Biochemist: The target is an acyl dehydratase from Microbacteriaceae: MTIAETSPVGTELATRTFGPITAQMLVRYSGVSGDLNPIHYDHTFATSAGYRGVFSQGMHHAALMASYVSDLLGPANMRGFLVKFHDQVWLGDVLRCSGKIVGIESGEDADAPLVKIALSMTAQDDRVVLTGEATGLLRDAAVFESDR

The starting minibinder is: DEDEDEDVKFWFRAEYLDKEDGNRIRFLVVIYEDEDGDLYMKITFYDEKTGKEKSLKIRLDPKNLEAVIENILKNLYLFEGLIDLLFAELEEEE

The two are predicted to dock like this:
Amino acid sequence: MTIAETSPVGTELATRTFGPITAQMLVRYSGVSGDLNPIHYDHTFATSAGYRGVFSQGMHHAALMASYVSDLLGPANMRGFLVKFHDQVWLGDVLRCSGKIVGIESGEDADAPLVKIALSMTAQDDRVVLTGEATGLLRDAAVFESDR
Amino acid sequence: DEDEDEDVKFWFRAEYLDKEDGNRIRFLVVIYEDEDGDLYMKITFYDEKTGKEKSLKIRLDPKNLEAVIENILKNLYLFEGLIDLLFAELEEEE
């Protein structure tokens, strides 16, 4: 089998790590988002509510996953983004994003091909905190490269 | 009402799964162009347990489509606050 016949489907993309998640990050996010639920910044409130402590807002770490894939594809090439929330993100968590090409279609109007990327975000203890999917135009074949 | 000839330009979907009772909550943003070339953003919130659905439709300036997509992805936090407002104020105001 020659290298020229290889479909990009199955290609694992470069990973990216975010964090560790700090209280300052959550306080800043509460301020800009308008989500002032004290569960995200007041430890006593969070433990009184039955949680082990404050935890990240869902859209906070969803935005990290969105930035991961948009940096790979280019923001102008993004066409769709799906996120599914699984587990909470706690203070101190280190979050690793990964992506895998699971589909590719010819572009319309002789444009770049449209790719579908399966996404996941995993905490340091192997908790899957997000899964998702991105769809976008693949204009830079360097995304396929596994070289260093 | 029923817009079946829409040209979808961008979509974002978030699905929340409550592990305690298995309830699924969906949030969907769709940017589309209608038959007349007018650009809209439709935001839909759906709660499987209650069957409640809320939506909001906003007309967009078509000159800014790519910038809007980029800004949505960079500013997902805005939709978290909007979800709370849409659900609380449209449904339980009284």

Structural biologist: Nothing here is measured; every structure and every effect on binding is a prediction.

Biochemist: If the binder carries F10W+F12Y+K19M, what outcome would you anticipate?

Structural biologist: A steep predicted decline. In the starting design, our reference, strand residue F10 rests against target M78 and R79, and F12 against target M59, F81 and V83. Binder K19 forms a salt bridge with target D87. The mutant has no reliable placement, so the responsible replacement is unclear.

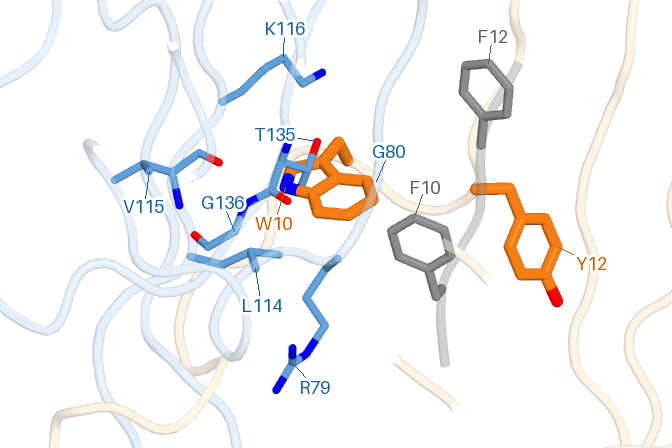
F10W and F12Y on the reference pose near target R79 and G80, with old side chains gray, new ones orange and target residues blue. The close-ups each come from a single predicted structure, whose polar contacts are dashed; the text counts only contacts that most of the models share.

Biochemist: Does E80F tend to improve or spoil binding?

Structural biologist: It tends to spoil it in the predictions. E80, on the binder's second helix, hydrogen-bonds to the backbone of target M59. Phenylalanine's side chain cannot, which may matter, though its position is uncertain.

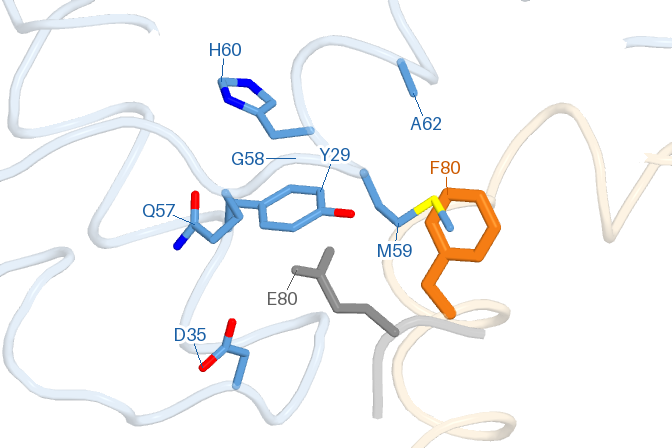
E80F on the reference pose, near target D35 and M59.

Biochemist: How does F12I+Y16L+E70M look?

Structural biologist: Unremarkable, with predicted binding about unchanged, so the reference stays. Binder I12, L16 and M70 still meet target F81, F85 and P75, respectively. Binder L17 gains a backbone hydrogen bond to target F85, while K19 loses its salt bridge.

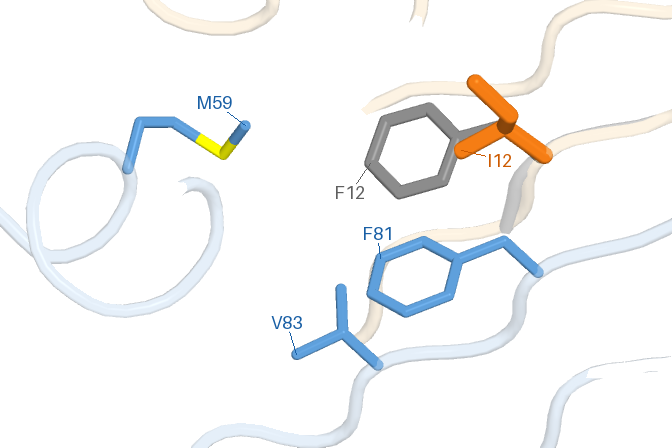
F12I with target M59, F81 and V83.

Biochemist: Does binding rise after R13Q+A14E+L76V?

Structural biologist: No, it is predicted to fall sharply, with no trustworthy pose. In the reference, binder R13 pairs with the target's strand and L76 touches target A63. Binder A14 grazes target M59, V83 and F85, a greasy setting that may not suit glutamate, but no replacement is isolated.

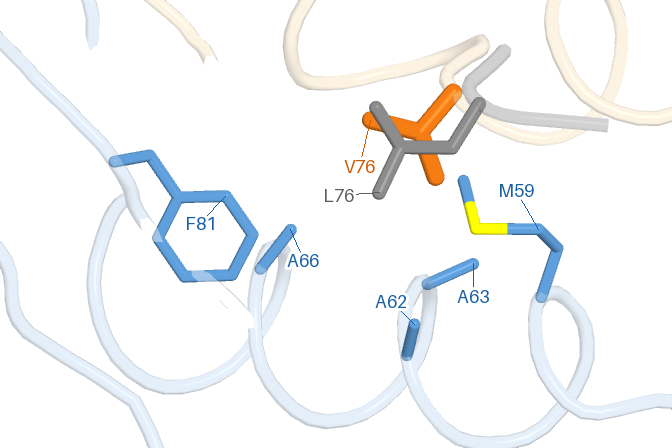
L76V with target A62, A63 and F81.

Biochemist: What would you expect I69R+Y77G to do?

Structural biologist: Probably strengthen binding, so this mutant becomes the reference. On the binder's first helix, R69 reaches target R79 despite their like charges. On the second, G77 gives up the ring contacts with target Y29, V32 and S33 but keeps the backbone hydrogen bond to Y29. Binder L73 and L76 gain contacts with target A66 and M59, respectively, so perhaps the helices settle better without the ring.

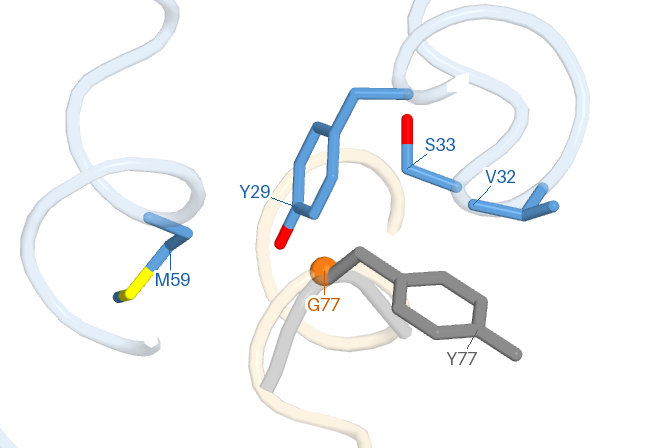
Y77G with target Y29, V32 and S33.

Biochemist: Can F12I alone be regarded as beneficial?

Structural biologist: No, it is predicted to be inconsequential, and F12 stays. Isoleucine only brushes target F81 and leaves M59 and V83, and binder K19 loses its salt bridge. Apparently neither that ring nor that bridge is essential.

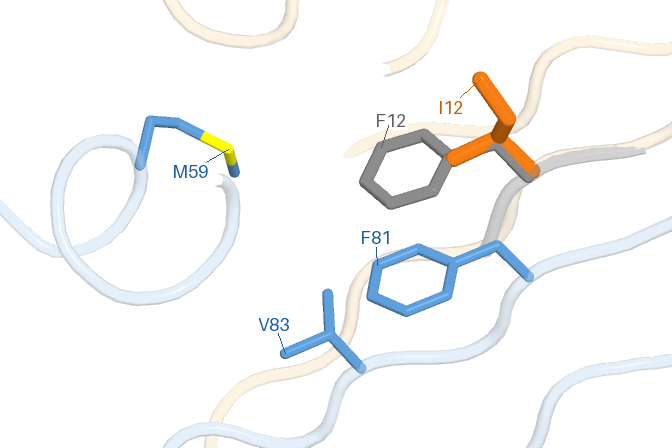
F12I beside target M59, F81 and V83.

Biochemist: What would you anticipate from F10Y+F12Y+E70N?

Structural biologist: A large predicted decline, without a dependable pose. Binder E70 normally lies against target P75 and A76. Both mutants containing F12Y fare badly, so a hydroxyl may be unwelcome among target M59, F81 and V83, but both also replace binder F10.

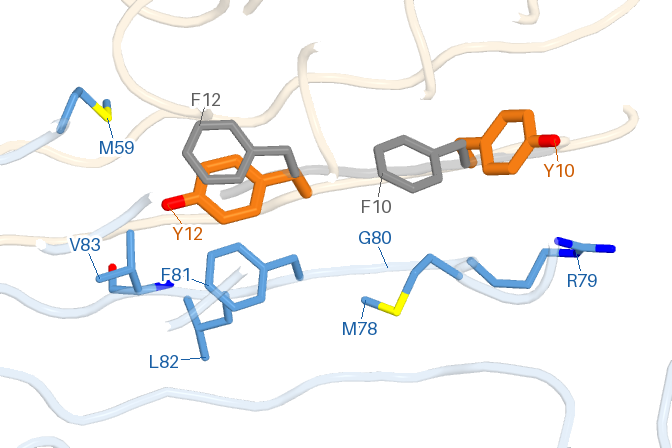
F10Y and F12Y on the reference pose, near target M78, R79 and F81.

Biochemist: Does W11E+E80G improve or spoil binding?

Structural biologist: It is predicted to spoil it. Binder E11 keeps the backbone hydrogen bonds to target R79 and F81 but loses tryptophan's cover over G80, F81 and L82. Binder G80 also lets go of target D35 and M59. Either loss could contribute.

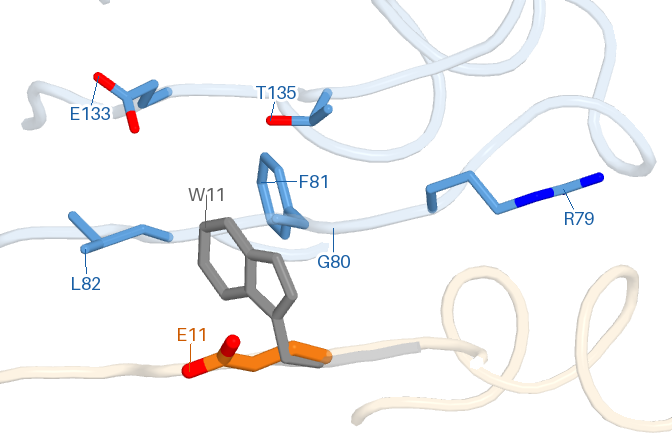
W11E with target G80, F81 and L82.

Biochemist: How does W11L look?

Structural biologist: Poor; predicted binding deteriorates. Leucine preserves the backbone pairing and touches target L82, but no longer covers G80 and F81. Target glycine leaves an exposed stretch of strand, which a broad, flat ring probably fills best.

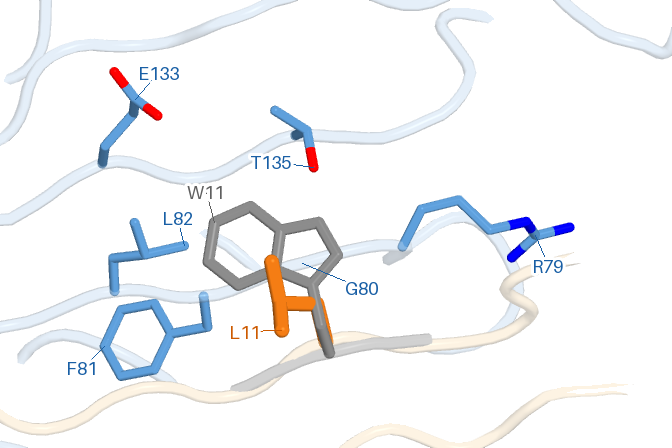
W11L with target G80, F81 and L82.

Biochemist: Does binding rise with R13W+E15D?

Structural biologist: No, it drops heavily in the prediction, and the pose is unresolved. Binder R13 and E15 both lean on target L82, while their backbones bond along target F81, V83 and F85. Aspartate is a poor strand former and might disturb that pairing, though the tryptophan could also contribute.

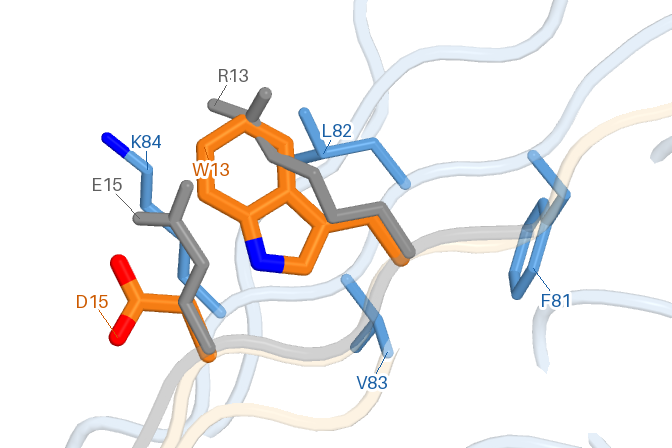
R13W and E15D with target L82, V83 and K84.

Biochemist: What should R13L+L73Y do to binding?

Structural biologist: Probably weaken it. Binder L13 retains arginine's contacts. Binder Y73, however, leaves target A66, M78 and F81 for Y29, H60, A63 and L64, hydrogen-bonding to Y29 and H60. Binder R69 and E70 lose their contacts, suggesting that the larger ring displaces the helix.

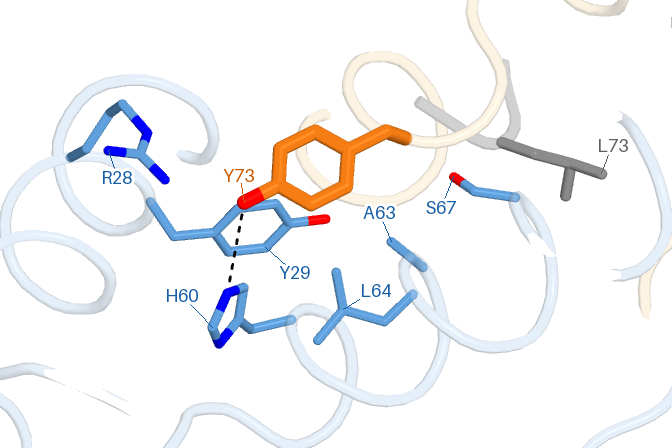
L73Y with target Y29, H60 and A63, the old binder overlaid on the new pose.

Biochemist: Is E15L beneficial?

Structural biologist: No, it is predicted to be highly detrimental, leaving no credible pose. Binder E15 lies against target L82 and K84. Leucine lacks its charge, and the earlier aspartate lacks its reach, so both may matter beside the lysine, although no salt bridge is evident.

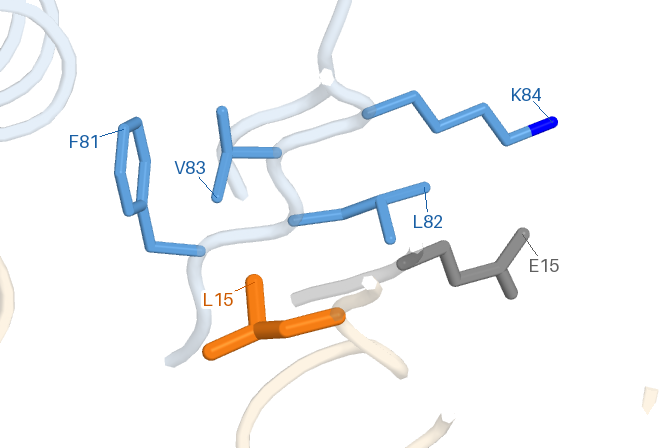
E15L on the reference pose, near target L82 and K84.

Biochemist: What do you anticipate for V68T+I83K+D84Q?

Structural biologist: A predicted improvement, making this the reference. Binder D84 sits near target D35, acid against acid; neutral Q84 instead hydrogen-bonds to D35 and the backbone of target L36. That is the likeliest explanation, since binder T68 and K83 make no lasting contact, but it is not isolated. Binder R26 and F27 also pick up target F85 and M59, respectively.

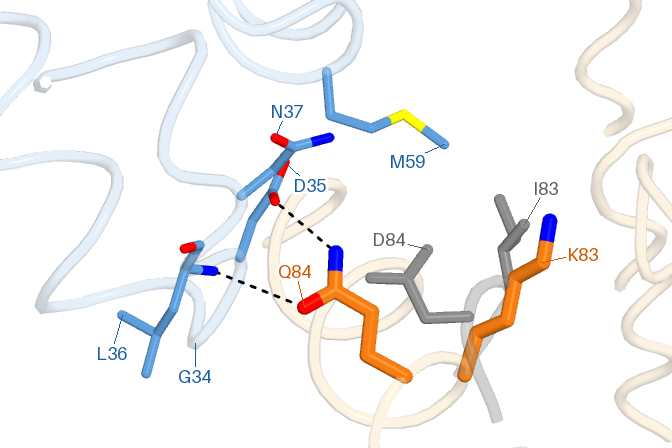
D84Q and I83K with target D35, L36 and M59.

Biochemist: Does K9P+E70A+L82I help or hurt?

Structural biologist: It hurts predicted binding. Binder A70 scarcely reaches target P75, and binder L73 loses target A66, hinting at a looser helix. Binder positions 9 and 82 have little or no contact either way, although proline could distort the strand.

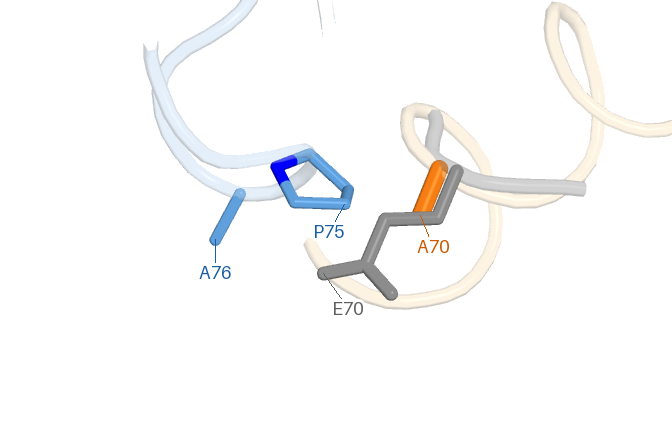
E70A with target P75 and A76.

Biochemist: How does L17F look?

Structural biologist: Promising: predicted binding improves, and this becomes the reference. In the loop after the binder's first strand, L17 only skims target F85 and H86. F17 rests on H86 and forms a backbone hydrogen bond with F85. The ring probably steadies this extension of the strand pairing, although binder E15 loses touch with target K84.

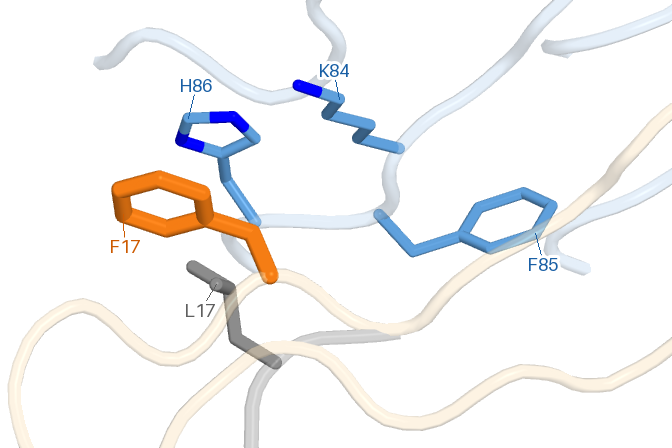
L17F with target K84, F85 and H86.

Biochemist: Does binding rise after D61P+G77P+Q84N?

Structural biologist: No, it is predicted to fall steeply. Binder P77 touches target Y29 and S33 but loses the backbone hydrogen bond, plausibly because proline has no amide hydrogen. The shorter N84 loses target D35 and L36, and binder F17 loses its contacts too. Binder position 61 stays off the interface.

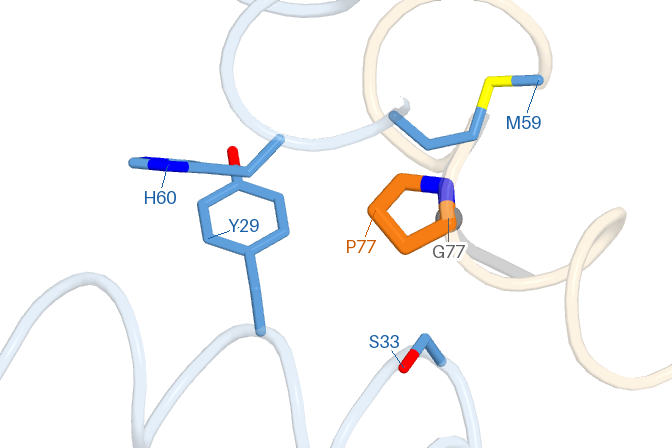
G77P with target Y29 and S33.

Biochemist: What would you expect from Y16W+E80G?

Structural biologist: Probably much weaker binding. Binder W16 keeps target F85 and adds M59, but binder R26 loses F85. Binder G80 abandons target D35, and L78 leaves target S33. Glycine may loosen the second helix, though the replacements cannot be separated.

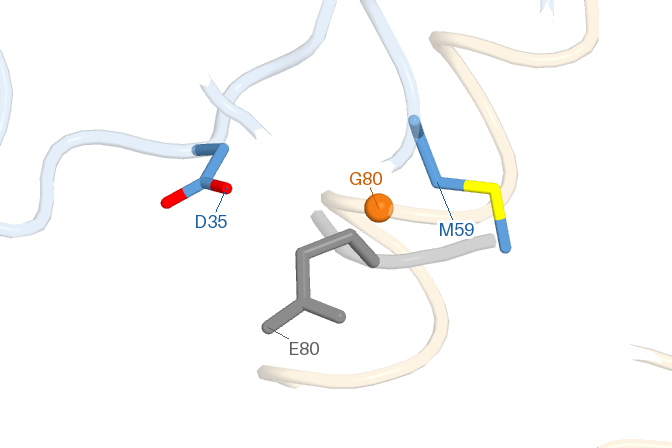
E80G with target D35 and M59.

Biochemist: Which design comes out best?

Structural biologist: The one carrying V68T+I69R+Y77G+I83K+D84Q+L17F, with a confidently modelled interface and far better predicted binding than the start: DEDEDEDVKFWFRAEYFDKEDGNRIRFLVVIYEDEDGDLYMKITFYDEKTGKEKSLKIRLDPKNLEATRENILKNLGLFEGLKQLLFAELEEEE

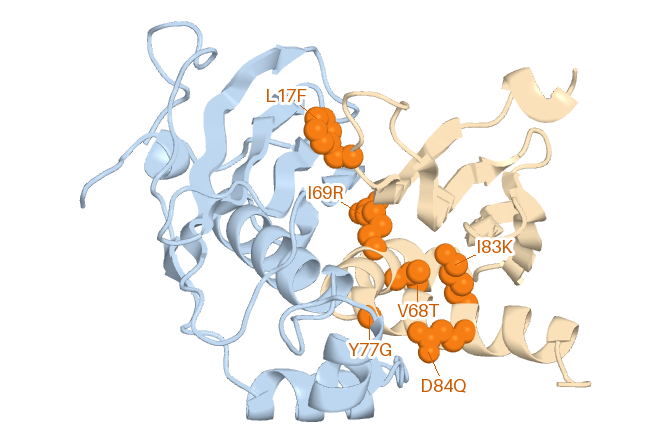
The final complex, with the target pale blue, the binder pale orange and side chains that differ from the start as orange spheres.

Biochemist: What does this target want from a binder?

Structural biologist: The predictions favor a strand paired with target R79 through F85. Along it, they favor binder tryptophan at 11, glutamate at 15 and phenylalanine at 17, with phenylalanine or isoleucine at 12.

On the helices, where the evidence mostly comes from combined replacements, they favor binder leucines at 73 and 76 against the hydrophobic patch around target A63, A66 and F81. They also favor a residue at 77 that keeps the backbone bond to target Y29, with glycine in the best design, and glutamine at 84 facing target D35. Binder E80 is worth keeping despite that nearby acid.

They disfavor leucine at 11 or 15 and phenylalanine at 80. Less certainly, avoid tyrosine at 12 or 73, proline at 77, glycine at 80 and shorter side chains at 84.